Biochemist: The target is an SS18 N-terminal domain-containing protein from Percomorphaceae: MSVAFPSARPRTKGEVTPQSIQKMLDENHHLIQCIMDYQSKGKTAECTQYQQILHRNLVYLATIADSNQNMQSPPSHPSPTHTS

The starting antibody Fv, numbered sequentially along each chain, is: VH: DVQLQESGPSLVKPSQTLSLTCSVTGDSIFNFAWSWIRKFPGNRLEYMGFVFYKGLAFYNPSLKSRISITRDTSKNQYYLDLNSVTTEDTATYYCANILGHYWGQGTLVTVSA VL: DIVLTQSPATLSVTPGNSVSLSCRASQSVFGYLHWYQQKSHESPRLLIKYDSKLVSGIPSRFSGSGSGTDFTLSINSVETEDFGMYFCQQLNVLPSTFGGGTKLEIK

Backbone model:
């Protein structure tokens, strides 16, 4: 029932690829839509698990940026900024 | 690099709303989620919540009905509103990025009659 | 909520000696434990991230170790500038939580 998003927990020296980053960005976009939908219906308790997953994804993406201390901008774009 | 600065009143009366602003300067890849944290007398730290792009926020359940965290990206500012304060809300308030690399200097807010 | 228990509450040390500060979590935090230093009237300063990774610009006499639920911040050869409060933070589970702190003071 609950969202089956993968754990955002790093286990080993996971390989960072454009595909894995894009997958996380797509998951975050979906999570945001789910949370907004539940909140618009007043179902804040129902989105707790989605908020936990979103938080873990955000922290994990931040750790990736942190590990790449030298700045090649990570793909700055993608899903969280799908405003078009 | 990135700098954060809290601003707002240092004294608030009970039952009023505490309103603080975090002004952010500088660019960073960490500029997508910002937290408010407070330190009570006696050195206890409490994570209050964060705001994420598109205005989504998480609030610590201990504060859930009293807290609002919002943003104005055109001003690069982030806001804390804490309603119905009591003397138990006296603390130093900090804004920080979600991973804790950047913290503001903190602002002491005293709640007293 | 994940409770972080820091011990000791106060640690007195003579400069030049080494110390270890403990942080114990009520649940596993899976690599998301940070350590901060906070001196009087200053903001917290991140020392160690992700259990054991030293933050750029922090002296190498600081190190973090541990995993799961038991974590240690070590300071080799304490210097006078190291006195102050030390906090651990977990970022694995919302709400993020902090330990109660260890005060490092001159003996």
């Amino acid at each position: 029932m609950s969202v089956a998003f993968p754990s955002a927990r790093p286990r080993t020296k996971g390989e960072v690829t454009p595909q894995s980053i894009q997958k996380m960005l797509d998951e975050n976009h979906h999570l945001i839509q789910c949370i907004m939908d539940y909140q618009s219906k007043g179902k804040t308790a129902e989105c707790t698990q989605y908020q936990q997953i979103l938080h873990r994804n955000l922290v994990y993406l931040a750790t990736i940026a942190d590990s790449n201390q030298n700045m090649q901008s990570p793909p700055s774009h993608p899903s969280p900024t799908h405003t078009s | 690099d990135v700098q954060l600065q809290e601003s707002g009143p240092s004294l608030v009366k009970p039952s009023q709303t505490l309103s603080l602003t975090c002004s952010v300067t500088g660019d960073s890849i960490f500029n997508f989620a910002w937290s408010w944290i407070r330190k009570f007398p006696g050195n206890r730290l409490e994570y209050m919540g964060f705001v994420f792009y598109k205005g989504l926020a998480f609030y610590n359940p201990s504060l859930k009905s009293r807290i609002s965290i919002t943003r104005d990206t055109s001003k690069n500012q982030y806001y804390l509103d804490l309603n119905s304060v009591t003397t138990e809300d006296t603390a130093t308030y900090y804004c920080a990025n979600i991973l804790g690399h950047y913290w503001g200097q903190g602002t002491l807010v005293t709640v007293s009659a | 909520d994940i409770v972080l228990t820091q011990s000791p509450a106060t640690l007195s040390v003579t400069p030049g000696n080494s110390v270890s500060l403990s942080c114990r979590a009520s649940q596993s935090v899976f690599g998301y434990l940070h350590w901060y230093q906070q001196k009087s009237h200053e903001s917290p300063r991140l020392l160690i991230k992700y259990d054991s990774k030293l933050v750029s610009g922090i002296p190498s006499r600081f190190s973090g170790s541990g995993s799961g639920t038991d974590f240690t911040l070590s300071i080799n050869s304490v210097e006078t500038e190291d006195f102050g409060m030390y906090f651990c933070q977990q970022l694995n589970v919302l709400p993020s939580t902090f330990g109660g702190g260890t005060k490092l003071e001159i003996k």

Structural biologist: All the structures and binding outcomes here are computational predictions, and none has been measured.

Biochemist: Is heavy-chain Y53K, in CDR-H2, tolerated without loss of affinity?

Structural biologist: Yes, predicted affinity is about unchanged. The tyrosine rests against target I32, whereas lysine finds no lasting partner. The antibody shifts: heavy-chain F32 leaves target L58 and A62, while new contacts, including a backbone hydrogen bond from heavy-chain A57 to target Q51, may compensate. The starting design remains the running best.

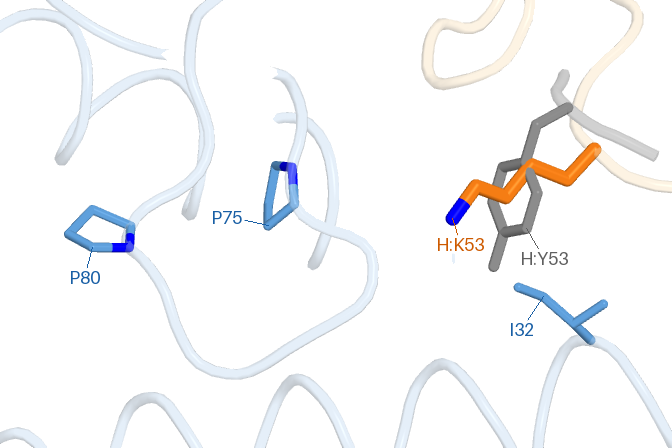
Heavy-chain Y53K, with the old side chain in gray, the new one in orange, and target I32, P75 and P80 in blue. In every panel, a dashed line is a polar contact in that particular model; the text follows the consensus of the predictions, so the two can differ.

Biochemist: Up, down, or flat: binding after light-chain L91F, in CDR-L3?

Structural biologist: Down, in the prediction. The leucine only grazes target H55 and V59, and with phenylalanine no reliable complex emerges. The larger, rigid ring may not fit beside the target helix. Leucine stays.

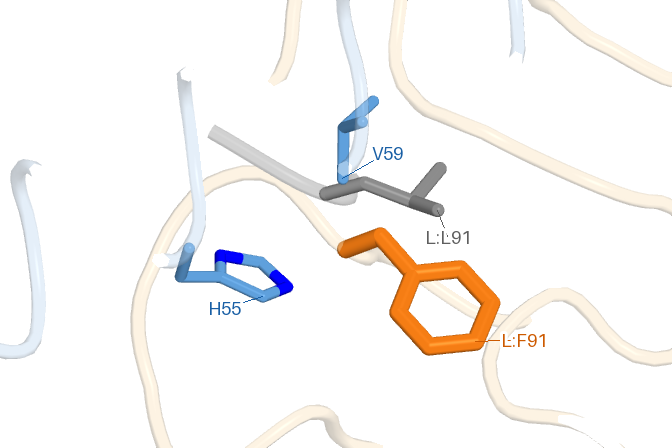
Light-chain L91F with target H55 and V59.

Biochemist: Does heavy-chain I29L, in CDR-H1, improve binding, or is it a liability?

Structural biologist: Neither; it's predicted to be neutral. Isoleucine touches target A65, but leucine makes no steady contact. The antibody also moves, parting heavy-chain L56 from target M36. Those contacts seem dispensable here, and the running best is unchanged.

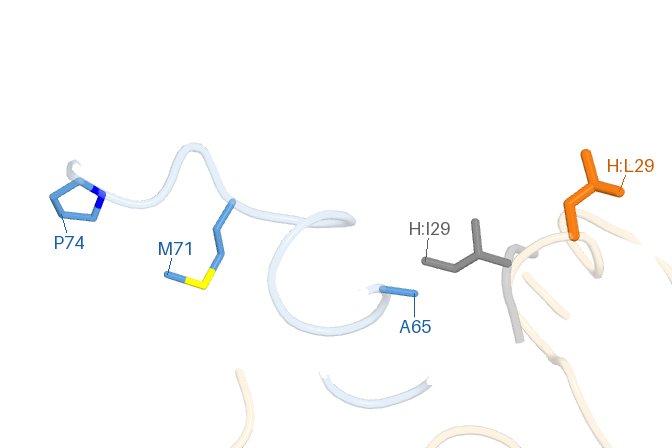
Heavy-chain I29L with target A65, M71 and P74.

Biochemist: Give a verdict on heavy-chain Y53V with light-chain G31S: tighter, looser, or the same?

Structural biologist: Looser, as modelled. Heavy-chain Y53 reaches target I32, while light-chain G31, in CDR-L1, has no stable target contact. The double mutant can't be placed with confidence. Valine might be too short, or the loop might need glycine's flexibility, but the effects can't be separated. Neither mutation is kept.

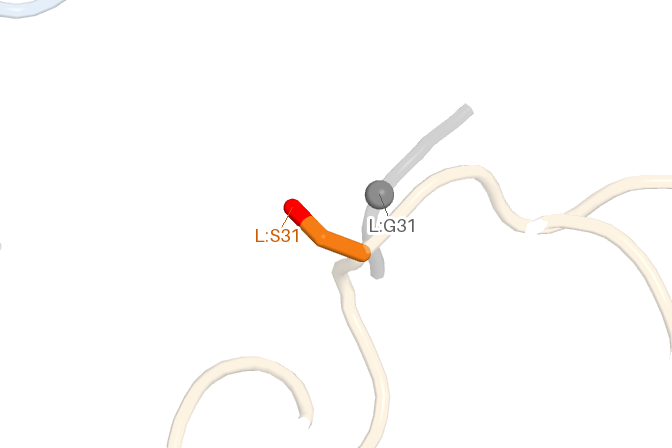
Light-chain G31S, with no target residue near enough to draw.

Biochemist: Is light-chain N92D, in CDR-L3, tolerated?

Structural biologist: Yes, and predicted affinity even improves. Asparagine brushes target H55 and R56, while aspartate brushes only H55, and neighboring light-chain L91 now settles against target V59. A negative charge near target R56 plausibly helps, although no salt bridge appears in this model. This mutant becomes the running best.

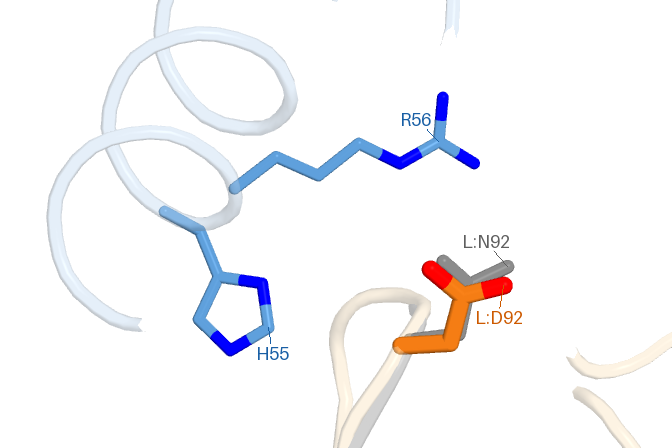
Light-chain N92D with target H55 and R56.

Biochemist: Is binding up, down, or flat after heavy-chain I98R, in CDR-H3?

Structural biologist: Predicted binding is sharply down. Isoleucine lies against target L58, and the arginine mutant has no convincing bound arrangement. Burying a long, charged side chain against a hydrophobic helix face is probably costly, so the mutation is dropped.

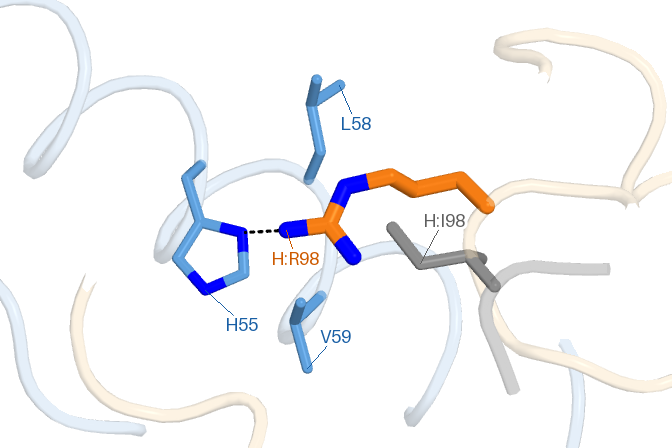
Heavy-chain I98R with target H55, L58 and V59.

Biochemist: Is heavy-chain L56G, in CDR-H2, an improvement or a liability?

Structural biologist: It's a predicted liability. Leucine covers target I32, and with glycine the placement of the antibody becomes uncertain. Removing the side chain likely sacrifices hydrophobic contact and may loosen the loop. The running best keeps its leucine.

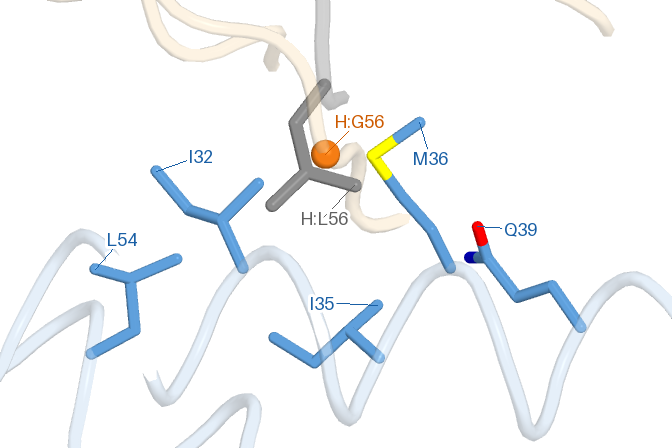
Heavy-chain L56G with target I32, I35, M36 and L54.

Biochemist: What's the verdict on light-chain D92Y/L94M, both in CDR-L3: tighter, looser, or the same?

Structural biologist: About the same, by prediction. Tyrosine leans on target R56, where aspartate only skimmed target H55. Methionine keeps leucine's backbone hydrogen bond to target Q52 and its contact with H55, but loses the packing against Q51 and Q52. Elsewhere, contacts are gained at target D66 and lost at target L54 and V59. It looks like an even trade, and the pair isn't carried forward.

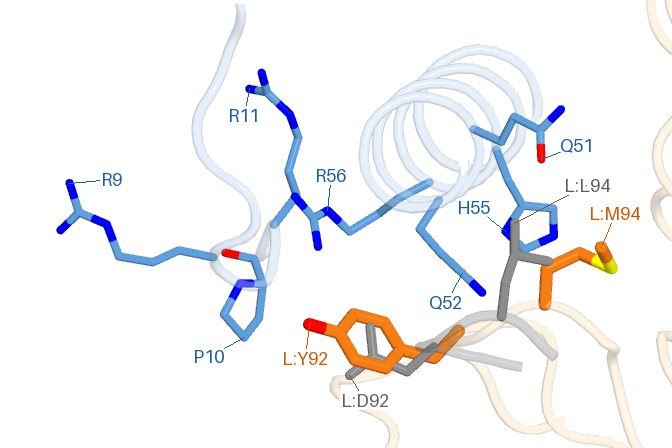
Light-chain D92Y/L94M with target residues including Q51, Q52, H55 and R56.

Biochemist: Is heavy-chain K54Y/L56F, in CDR-H2, tolerated without loss of affinity?

Structural biologist: Yes, and computed affinity rises. The lysine has no steady partner, whereas tyrosine meets target I32. Phenylalanine extends leucine's contact with target I32 to I35, M36 and L54. The antibody repositions, and heavy-chain L99 reaches target T63. Fuller coverage of this hydrophobic patch is a likely explanation, though neither mutation can take the credit alone. Both enter the running best.

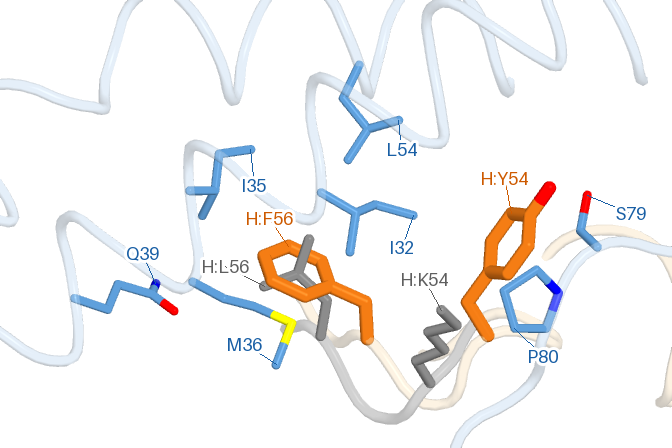
Heavy-chain K54Y/L56F with target I32, I35, M36 and L54.

Biochemist: Up, down, or flat after the reversion, light-chain D92N?

Structural biologist: Down, as computed. In the current running best, aspartate forms a salt bridge with target R56, whereas asparagine merely skims target H55. Heavy-chain F50 and F58 also lose contacts, although heavy-chain F32 gains one. Aspartate now beats the similarly shaped asparagine in two backgrounds, which suggests that its charge matters. It stays.

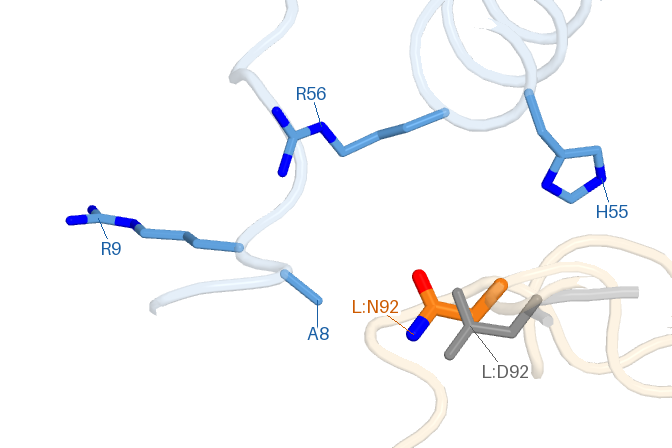
Light-chain D92N with target A8, R9, H55 and R56.

Biochemist: Does heavy-chain F58K, in CDR-H2, improve binding, or is it a liability?

Structural biologist: It's a severe liability in the prediction. The ring lies across target Q51 and L54, and lysine leaves no trustworthy model of the complex. A charged tip is presumably a poor substitute for nonpolar surface there. The mutation is discarded.

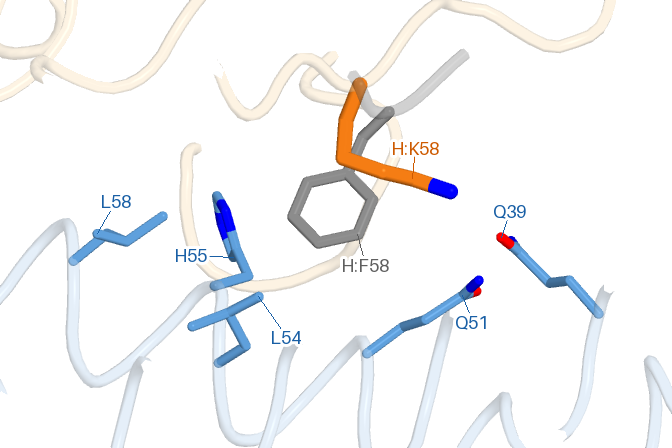
Heavy-chain F58K with target Q51, L54, H55 and L58.

Biochemist: Tighter, looser, or the same with heavy-chain I98L?

Structural biologist: Tighter, as modelled. In this background isoleucine only just reaches target V59 and A62, while leucine sits properly against V59. Heavy-chain F50 and Y53 gain contact with target L58, although heavy-chain L99 lets go of target T63. Moving the branch point seems to improve the fit while preserving hydrophobicity. This is the new running best.

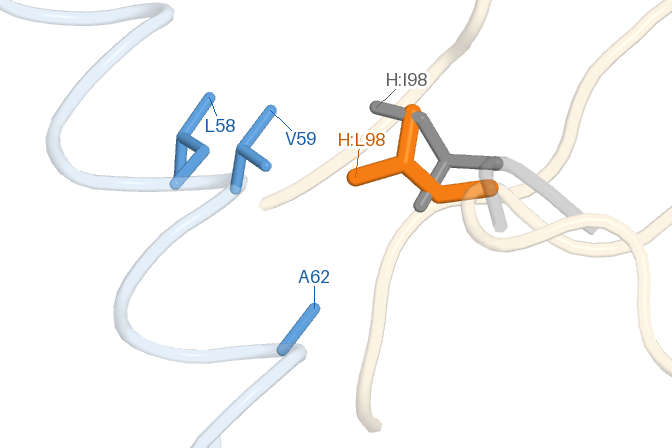
Heavy-chain I98L with target L58, V59 and A62.

Biochemist: Is heavy-chain L98W tolerated together with light-chain K49H, in the framework?

Structural biologist: No, predicted affinity falls steeply. The leucine contacts target V59 and the lysine forms a salt bridge with target D66, but the mutant can't be positioned reliably. Tryptophan may be too bulky, and the shorter, mostly uncharged histidine may give up the salt bridge. Either or both could be responsible, and neither is kept.

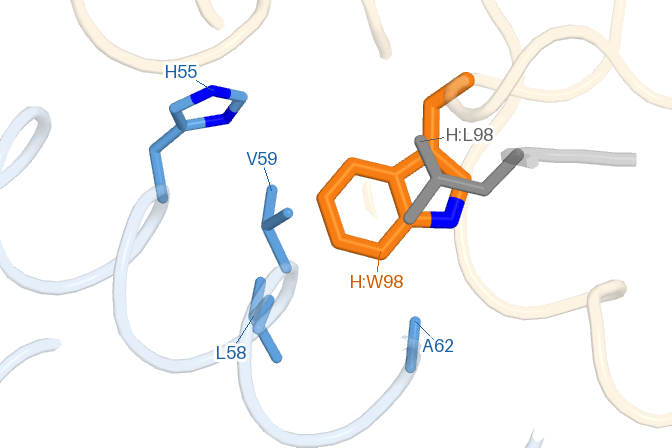
Heavy-chain L98W with target H55, L58, V59 and A62.

Biochemist: Does binding go up, go down, or stay flat after heavy-chain H101K, in CDR-H3?

Structural biologist: It's expected to stay about flat. Histidine hydrogen-bonds to target D66, while lysine makes no persistent contact despite its complementary charge. That bond apparently adds little, perhaps because the light chain also engages target D66. The running best retains histidine.

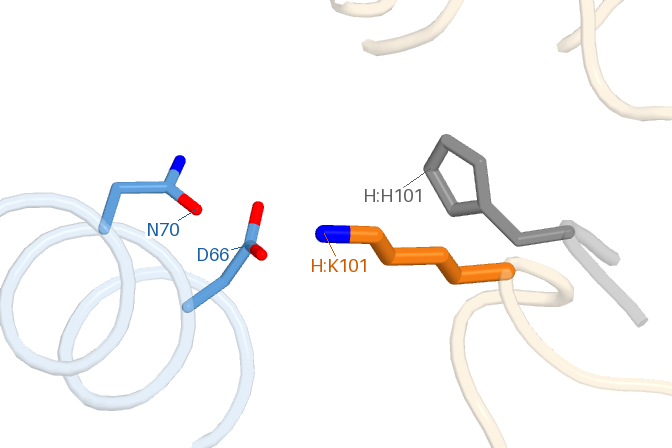
Heavy-chain H101K with target D66 and N70.

Biochemist: Give a verdict on heavy-chain F58L: tighter, looser, or the same?

Structural biologist: Tighter, by prediction. Leucine touches target Q51, L54 and H55, just as phenylalanine does, so those contacts don't explain the gain. Nearby heavy-chain F52 picks up target I32, hinting that a smaller hydrophobic side chain lets the loop settle better. The mutation is kept.

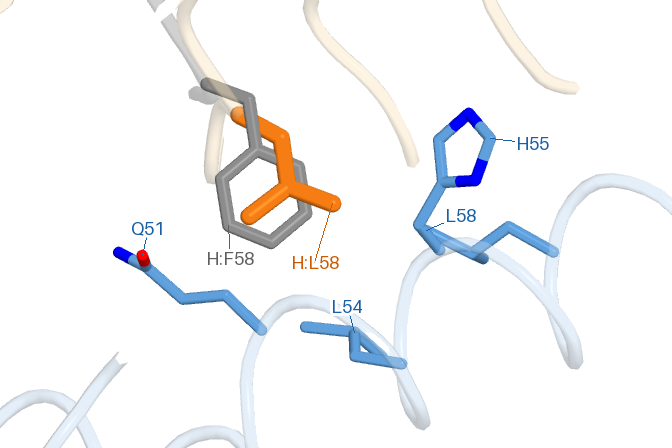
Heavy-chain F58L with target Q51, L54, H55 and L58.

Biochemist: Which design is the best overall?

Structural biologist: That mutant, which is predicted to bind far better than the starting design. It carries heavy-chain K54Y/L56F/F58L/I98L and light-chain N92D: VH: DVQLQESGPSLVKPSQTLSLTCSVTGDSIFNFAWSWIRKFPGNRLEYMGFVFYYGFALYNPSLKSRISITRDTSKNQYYLDLNSVTTEDTATYYCANLLGHYWGQGTLVTVSA VL: DIVLTQSPATLSVTPGNSVSLSCRASQSVFGYLHWYQQKSHESPRLLIKYDSKLVSGIPSRFSGSGSGTDFTLSINSVETEDFGMYFCQQLDVLPSTFGGGTKLEIK

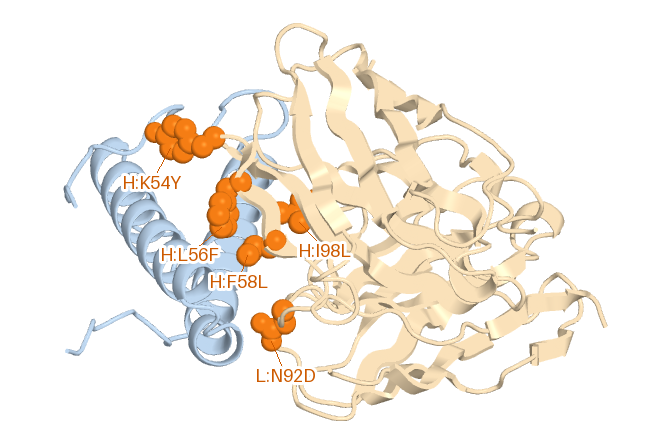
The final complex, with the target in pale blue, the antibody in pale orange, and side chains that differ from the start as orange spheres.

Biochemist: What does this target want from a binder?

Structural biologist: The predictions favor well-fitted hydrophobic side chains against its helices. Aromatic heavy-chain F32, F50, F52 and Y53 gather around target L58, and heavy-chain F56 covers target I32 and M36. That phenylalanine is favored as a pair with heavy-chain Y54, which isn't among the final design's main contacts. Leucine is the best residue tried at heavy-chain 58, facing target Q51, L54 and H55, and at heavy-chain 98, near target V59, though its direct contact there doesn't stand out in the final model.

Around that core, the predictions favor complementary charges and hydrogen bonds. Light-chain D92 pairs with target R56, light-chain K49 and Y50 engage target D66, and light-chain L94 makes a backbone hydrogen bond to target Q52. Heavy-chain 29 and 101 appear more forgiving.

They argue against positive charge at heavy-chain 58 or 98, glycine at heavy-chain 56, phenylalanine at light-chain 91, and asparagine at light-chain 92. Heavy-chain Y53V with light-chain G31S, and heavy-chain L98W with light-chain K49H, are disfavored as pairs. Within the hydrophobic core, shape seems to count for more than sheer size.